The surface this binder covers is made of strands and loops, with hydrophobic side chains near the amino terminus and several lysines and arginines further along. It belongs to a bacterial protein containing a transcriptional coactivator p15 (PC4) C-terminal domain.

Target sequence: MADIKFDIVKSFGVISEGKDGWKKEVNLVSWNGRKPKLDIREWDENHEKMSKGITLTASEVAELKKILAGLDEDSFEE

The starting minibinder, 82 residues long: SFSEREIEELRRRIEEALAWAAEHGDPVSRRLAEVARELLRRGYVREAEMVLRMAIVAVQTDDRELKEDIQRMMEEIVREVQ

In silico complex, binder last:
Amino acid sequence: MADIKFDIVKSFGVISEGKDGWKKEVNLVSWNGRKPKLDIREWDENHEKMSKGITLTASEVAELKKILAGLDEDSFEE
Amino acid sequence: SFSEREIEELRRRIEEALAWAAEHGDPVSRRLAEVARELLRRGYVREAEMVLRMAIVAVQTDDRELKEDIQRMMEEIVREVQ
């Protein structure tokens, strides 16, 4: 009887921290031994609980990098 | 064996998962939480908890292929308890 499992294959960093030990992280995550995808979501301190997240394939990451490279954070100040 | 307190807590978690699936408009997670509720009602407590965890993963991902895998895993559990 199969059980659902995840594996954080690689950690790329923490974008932000909350007050209760939750962190918004960028990781490479594999579910059930499947090919890993980039995963952006919040995790509790022990990686036992998670928020809703966004998954990206390698090709989606490539496109996101192009978009972010052109992004000007000063536009957030308007 | 499972205590009355553990079963009541699991029932509460399942109802919470149903509400969350409705809030997010996620039919896969809703179906999984419904199956977990039915398994619990029939006395399959361990299986209900397994399927509840699947419902939680389903509502928290945008990965359609993962959702499909989760549904197949749930179907296998249901077949094994019939």

Nothing here is measured: both the structures and the effects on binding are computed predictions.

At the start, binder helices 3 and 4 rest against target M1 through I4 and W31. Binder Q60 meets target R41 and the stretch from M50 to G53, while acidic binder residues pair with target R34 and K37. All substitutions are in the binder, and each mutant is compared with the parent, the best design so far.

When M to A at position 50 and M to L at position 73 are introduced, predicted binding improves. Alanine still reaches target M1, while leucine keeps target A2 but gives up D3, I4 and N32. Binder M54 gains target D3 and binder I77 gains A2, although binder I70 loses I4. Shorter side chains may let the target's amino terminus settle more comfortably, but this pair cannot apportion the credit. Both substitutions are carried forward.

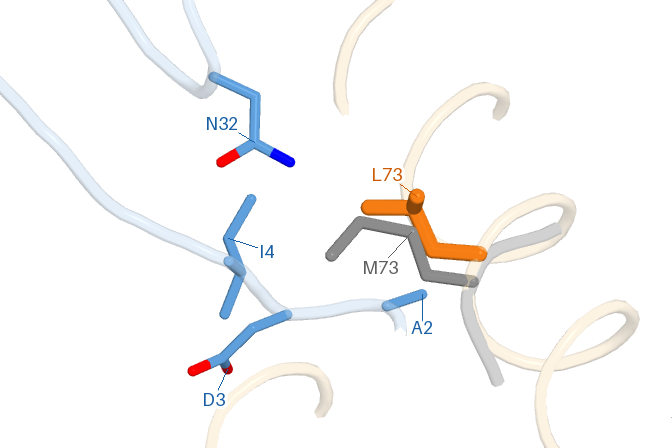
M to L at position 73 beside target A2, D3, I4 and N32, with the old side chain gray, the new one orange and target residues blue. The close-ups each come from a single predicted structure, whose polar contacts are dashed; the discussion ignores those that don't recur across predictions.

The mutant with H to W at position 24 and D to N at position 63 looks like a far worse binder than the parent in the prediction. In the parent, H24 of helix 1 touches target K52, and loop residue D63 forms salt bridges with target R34 and K37. Added bulk or lost charge could be responsible, but the mutant has no reliable pose to inspect.

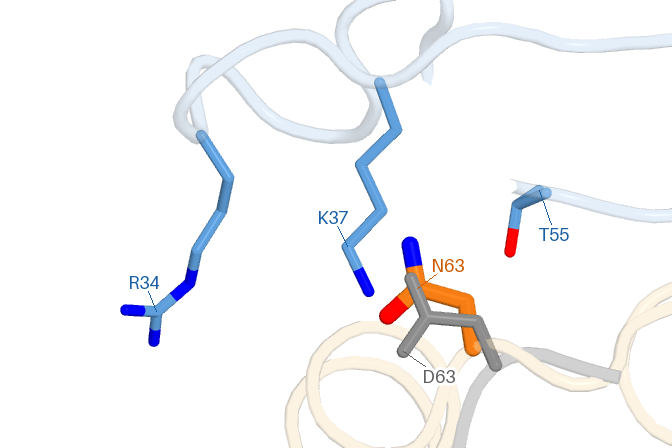
D to N at position 63, near target R34, K37 and T55.

According to the model, E to T at position 65 with L to M at position 66 greatly decreases binding. These helix 4 neighbors do different jobs: glutamate pairs with target R34 and K37, and leucine lies against target W31. The mutant cannot be placed with confidence, and either change could be the cause.

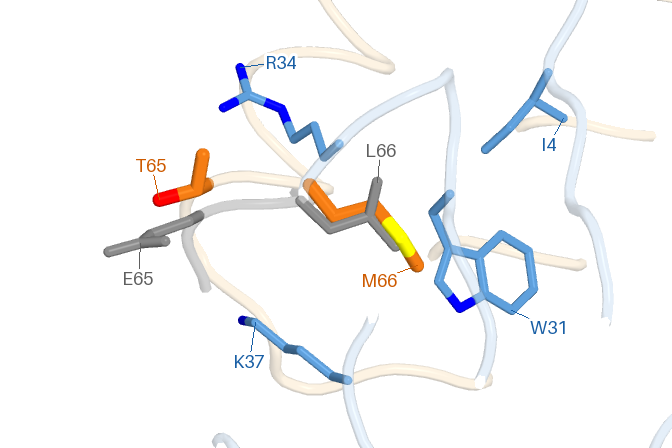
E to T at position 65 and L to M at position 66, with target I4, W31, R34 and K37.

In the presence of E to V at position 65 and E to K at position 76, modelled binding appears sharply diminished. Valine loses both salt bridges and only grazes target R34, and binder M54 loses target D3 and I4. Position 76 hardly meets target A2 before or after. The lost bridges are the likelier explanation, though a new lysine may also be unwelcome near a basic surface.

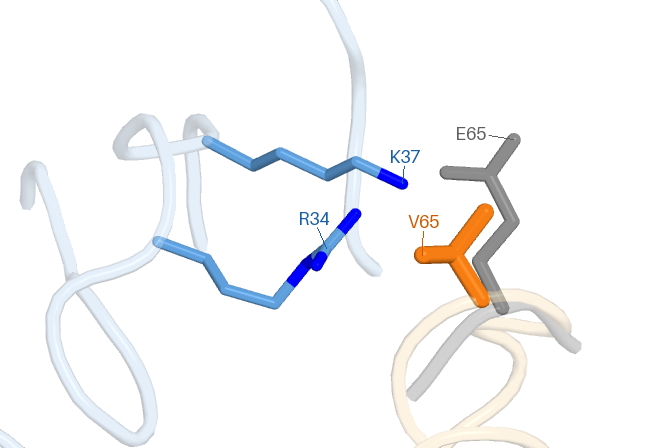
E to V at position 65, facing target R34 and K37.

Applied to the parent, I to M at position 77 is predicted to disfavor binding. This helix 4 isoleucine covers target M1 and A2, whereas methionine reaches only M1. Binder I70 regains target I4, but binder M54 loses D3 and I4, suggesting that the branched side chain seats the terminus better.

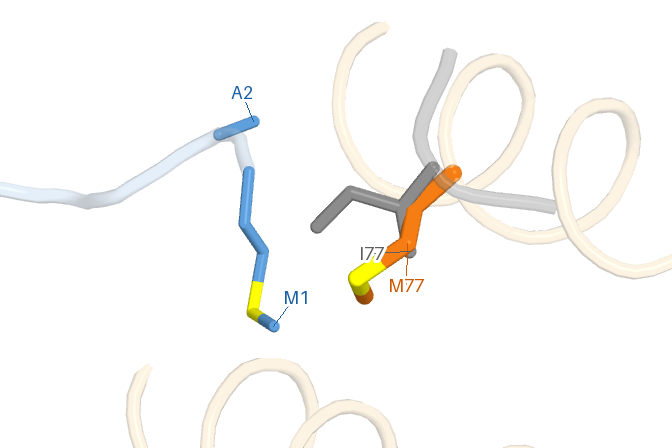
I to M at position 77, beside target M1 and A2.

The bottom line on D to W at position 63 is poorer predicted binding. Tryptophan lies against target R34 and K37 but cannot form salt bridges with them. The binder shifts, so that its W20 replaces H24 against target K52 and its Q60 loses a backbone hydrogen bond to target R41. Aromatic packing seems an incomplete replacement for charge pairing here.

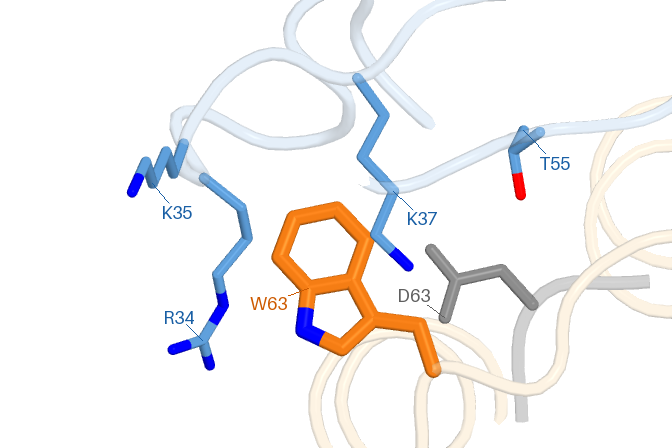
D to W at position 63, with target R34, K35, K37 and T55.

When L to Q at position 73 is introduced into the parent, computed binding declines steeply. Leucine sits against target A2, and with glutamine the model finds no dependable arrangement. A polar amide probably suits this hydrophobic contact poorly, since burying it means giving up hydrogen bonds to water.

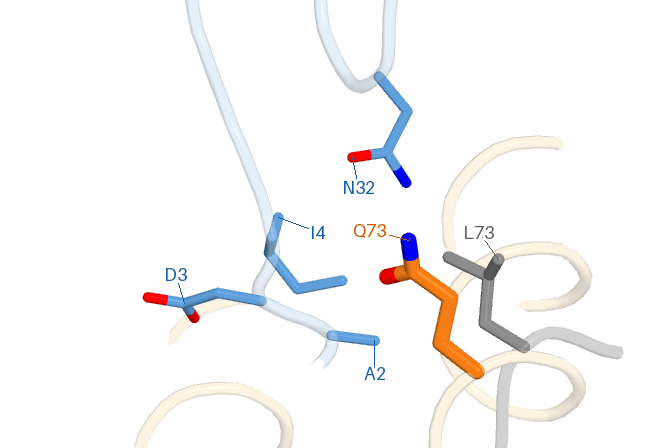
L to Q at position 73, near target A2, D3, I4 and N32.

The mutant with D to T at position 63 looks, as modelled, like a much worse binder than the parent. Its placement is uncertain, but a neutral threonine cannot keep the salt bridges to target R34 and K37. Together with the asparagine and tryptophan results, this points to a need for negative charge in the loop.

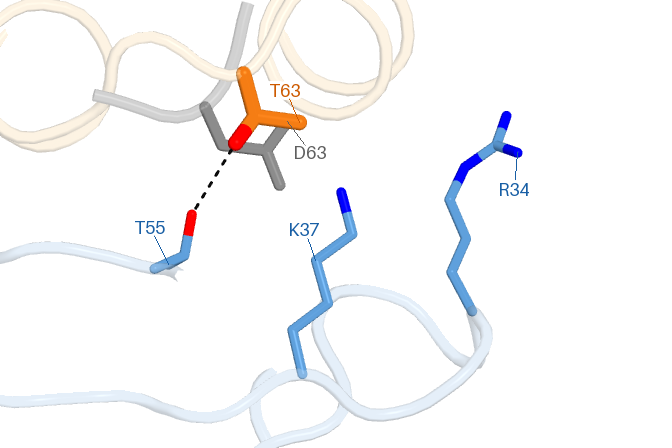
D to T at position 63, alongside target R34, K37 and T55.

According to the model, E to F at position 65 with L to I at position 66 strongly decreases binding. No trustworthy pose emerges. Phenylalanine removes the charge facing target R34 and K37, and isoleucine alters the shape presented to target W31. The effects cannot be separated, but every mutant lacking binder E65 has fared badly.

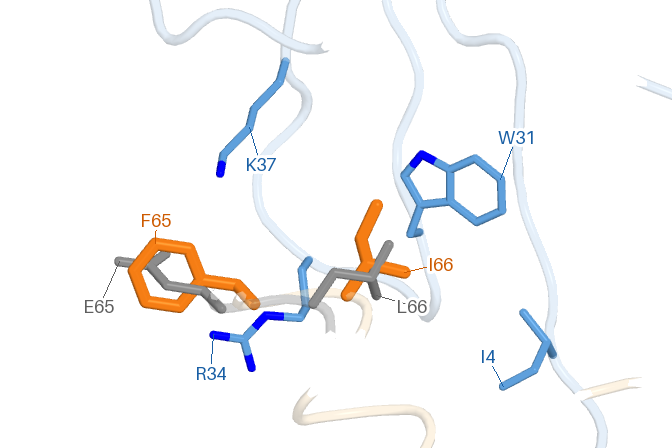
E to F at position 65 and L to I at position 66, with target I4, W31, R34 and K37.

In the presence of Q to S at position 60 and D to E at position 69, predicted binding appears enhanced. Serine, at the end of helix 3, keeps the backbone hydrogen bonds to target R41 and G53. It touches target M50 instead of hydrogen bonding to it, and releases S51 and K52. In helix 4, glutamate loses aspartate's salt bridge to target R34, and binder E65 loses its bridge to K37. These changes are mostly losses and do not explain the gain. Both substitutions pass into the new parent.

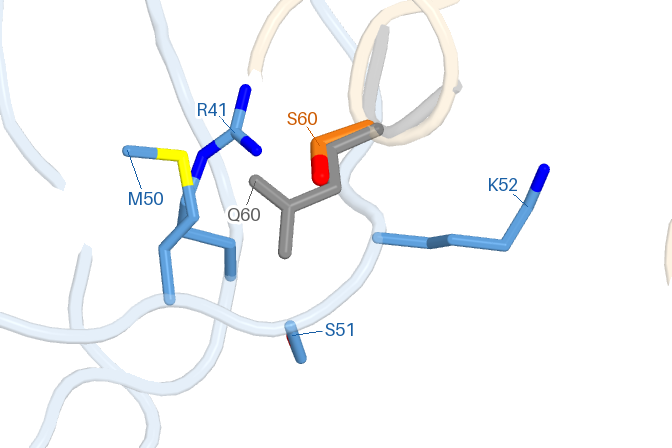
Q to S at position 60, with target R41, M50, S51 and K52.

Applied to this parent, R to M at position 53 with S to D at position 60 is predicted to be roughly neutral for binding. Methionine trades a salt bridge with target D3 for packing against I4, F6, W31 and M50, and aspartate pairs with target R41 and K52. However, binder V59 and D62 lose hydrogen bonds to target K52 and T55, respectively. Gains and losses may cancel, and the parent is retained.

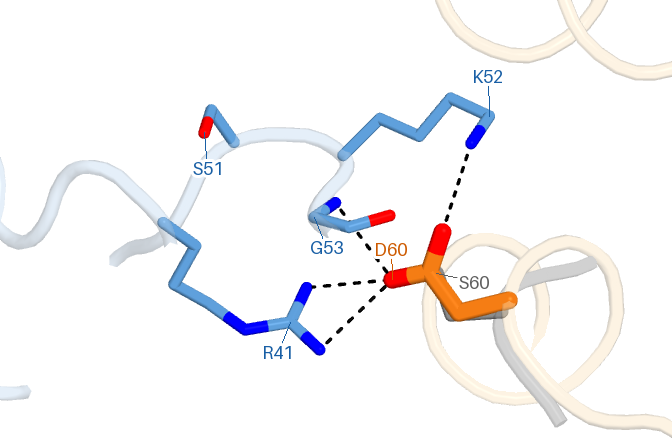
S to D at position 60 near target R41, S51, K52 and G53, with the old binder laid onto the new pose.

The bottom line on L to R at position 66 is far poorer predicted binding. The leucine that rests on target W31 becomes a charged residue, and the model cannot settle on a complex. Arginine may also be repelled by nearby target R34. The paired methionine and isoleucine mutants hint that shape matters too, without proving it.

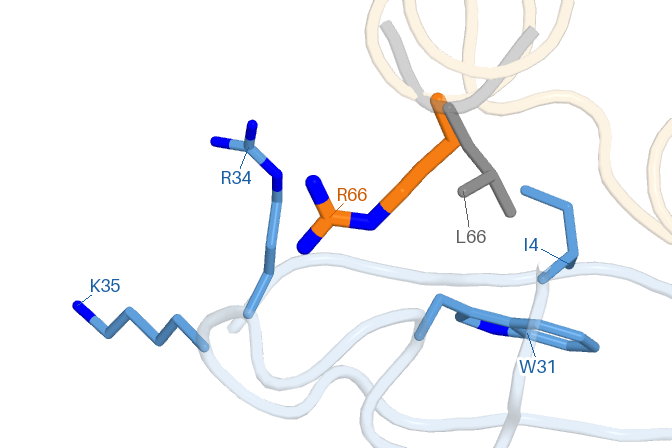
L to R at position 66, among target I4, W31, R34 and K35.

When E to L at position 47 is introduced, modelled binding falls sharply. Either side chain touches target M1 from helix 3. Binder I77 loses that same methionine, while binder D63 gains a salt bridge to target R34. Such modest changes do not account for so large a drop.

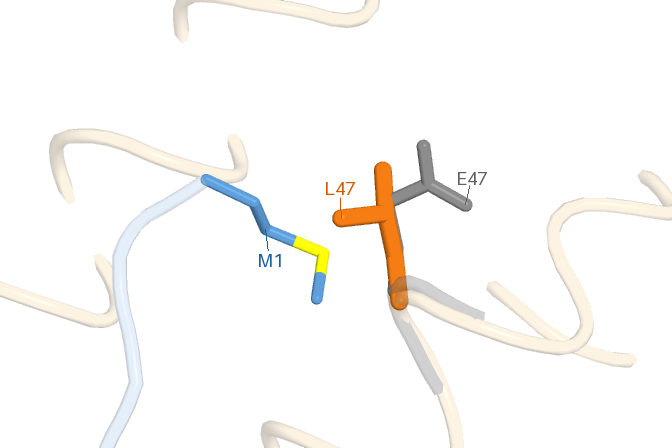
E to L at position 47, next to target M1.

The mutant with A to M at position 50 looks like a far worse binder than the parent in the model. Alanine only skims target M1, A2 and D3. The restored methionine presses on M1 and A2, and binder E47 loses its contact with M1. This reversal isolates alanine's advantage in the current parent, plausibly because it leaves room for the target's terminus.

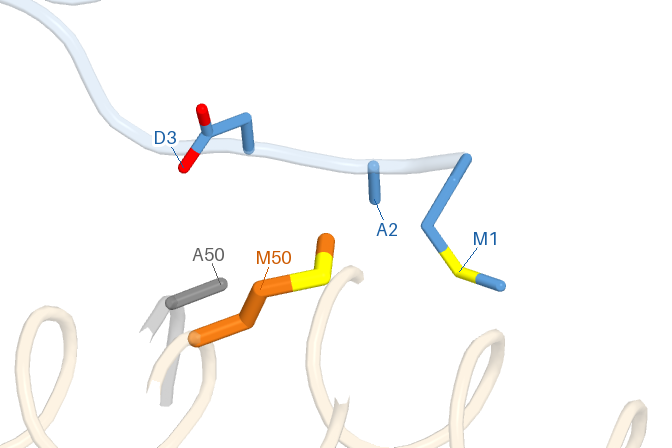
A to M at position 50, beside target M1, A2 and D3.

According to the model, V to L at position 57 greatly decreases binding. Valine in helix 3 fits against target I4 and W31, while the leucine mutant has no credible pose. Both residues are hydrophobic, so the likely problem is size or shape in a snug space.

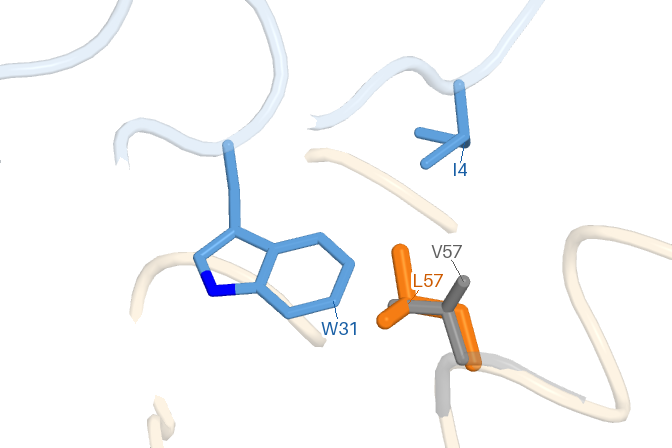
V to L at position 57, with target I4 and W31.

In the presence of R to N at position 53, computed binding appears enhanced. This helix 3 position gives up its salt bridge to target D3 and touches target M50 instead. In helix 1, binder W20 gains target S51, and binder R13 meets target K49 despite their like charges. Binder V57 loses target I4, and binder V59 and S60 lose backbone hydrogen bonds to K52 and R41, but the serine now bonds to target T55 and, through its side chain, to R41. The shorter residue may let the binder reseat itself. This mutant becomes the parent.

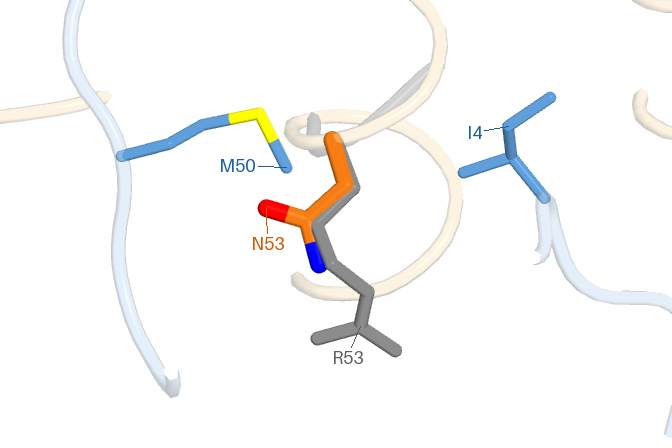
R to N at position 53 near target I4 and M50, with the old binder laid onto the new pose.

Applied to that parent, S to A at position 60 with L to N at position 66 is predicted to disfavor binding strongly. Alanine lacks the hydroxyl that serine brings to its network with target R41, G53 and T55. Asparagine puts a polar group where leucine meets target W31 and R34. Either could explain the result, and no reliable pose is available to distinguish them.

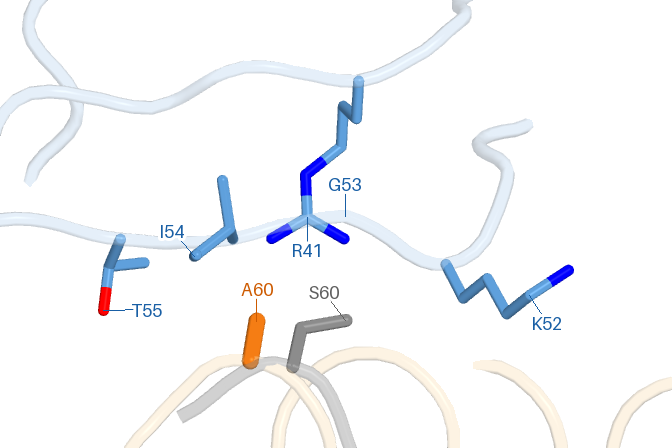
S to A at position 60, with target R41, K52, G53, I54 and T55.

The best design overall carries A50, N53, S60, E69 and L73. Its interface is modelled with confidence, and it is predicted to bind far better than the starting design.

Final sequence: SFSEREIEELRRRIEEALAWAAEHGDPVSRRLAEVARELLRRGYVREAEAVLNMAIVAVSTDDRELKEEIQRLMEEIVREVQ

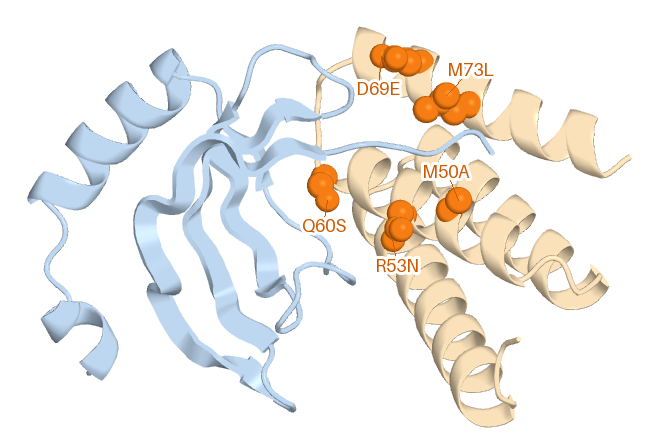
The final complex, with the target pale blue, the binder pale orange and side chains that differ from the start as orange spheres.

For this target, the predictions favor closely fitted hydrophobic side chains on helices 3 and 4: binder V57 and L66 against target W31, and binder L73 and I77 along the target's first residues. They favor acidic residues at binder positions 63 and 65, facing target R34, and retaining glutamate at position 47, for unclear reasons. They also favor compact residues, with alanine at position 50 beside the target's terminus and asparagine at position 53 against target M50. Serine at position 60 supplies hydrogen bonds to the target's strands, although its benefit is seen only together with binder E69.

The changes to avoid are extra bulk at binder positions 50 and 57, polar or charged side chains at 66 and 73, and loss of negative charge at 63 and 65. An added contact is no guarantee of better predicted binding, and on this surface a shorter side chain can serve better than one that reaches further.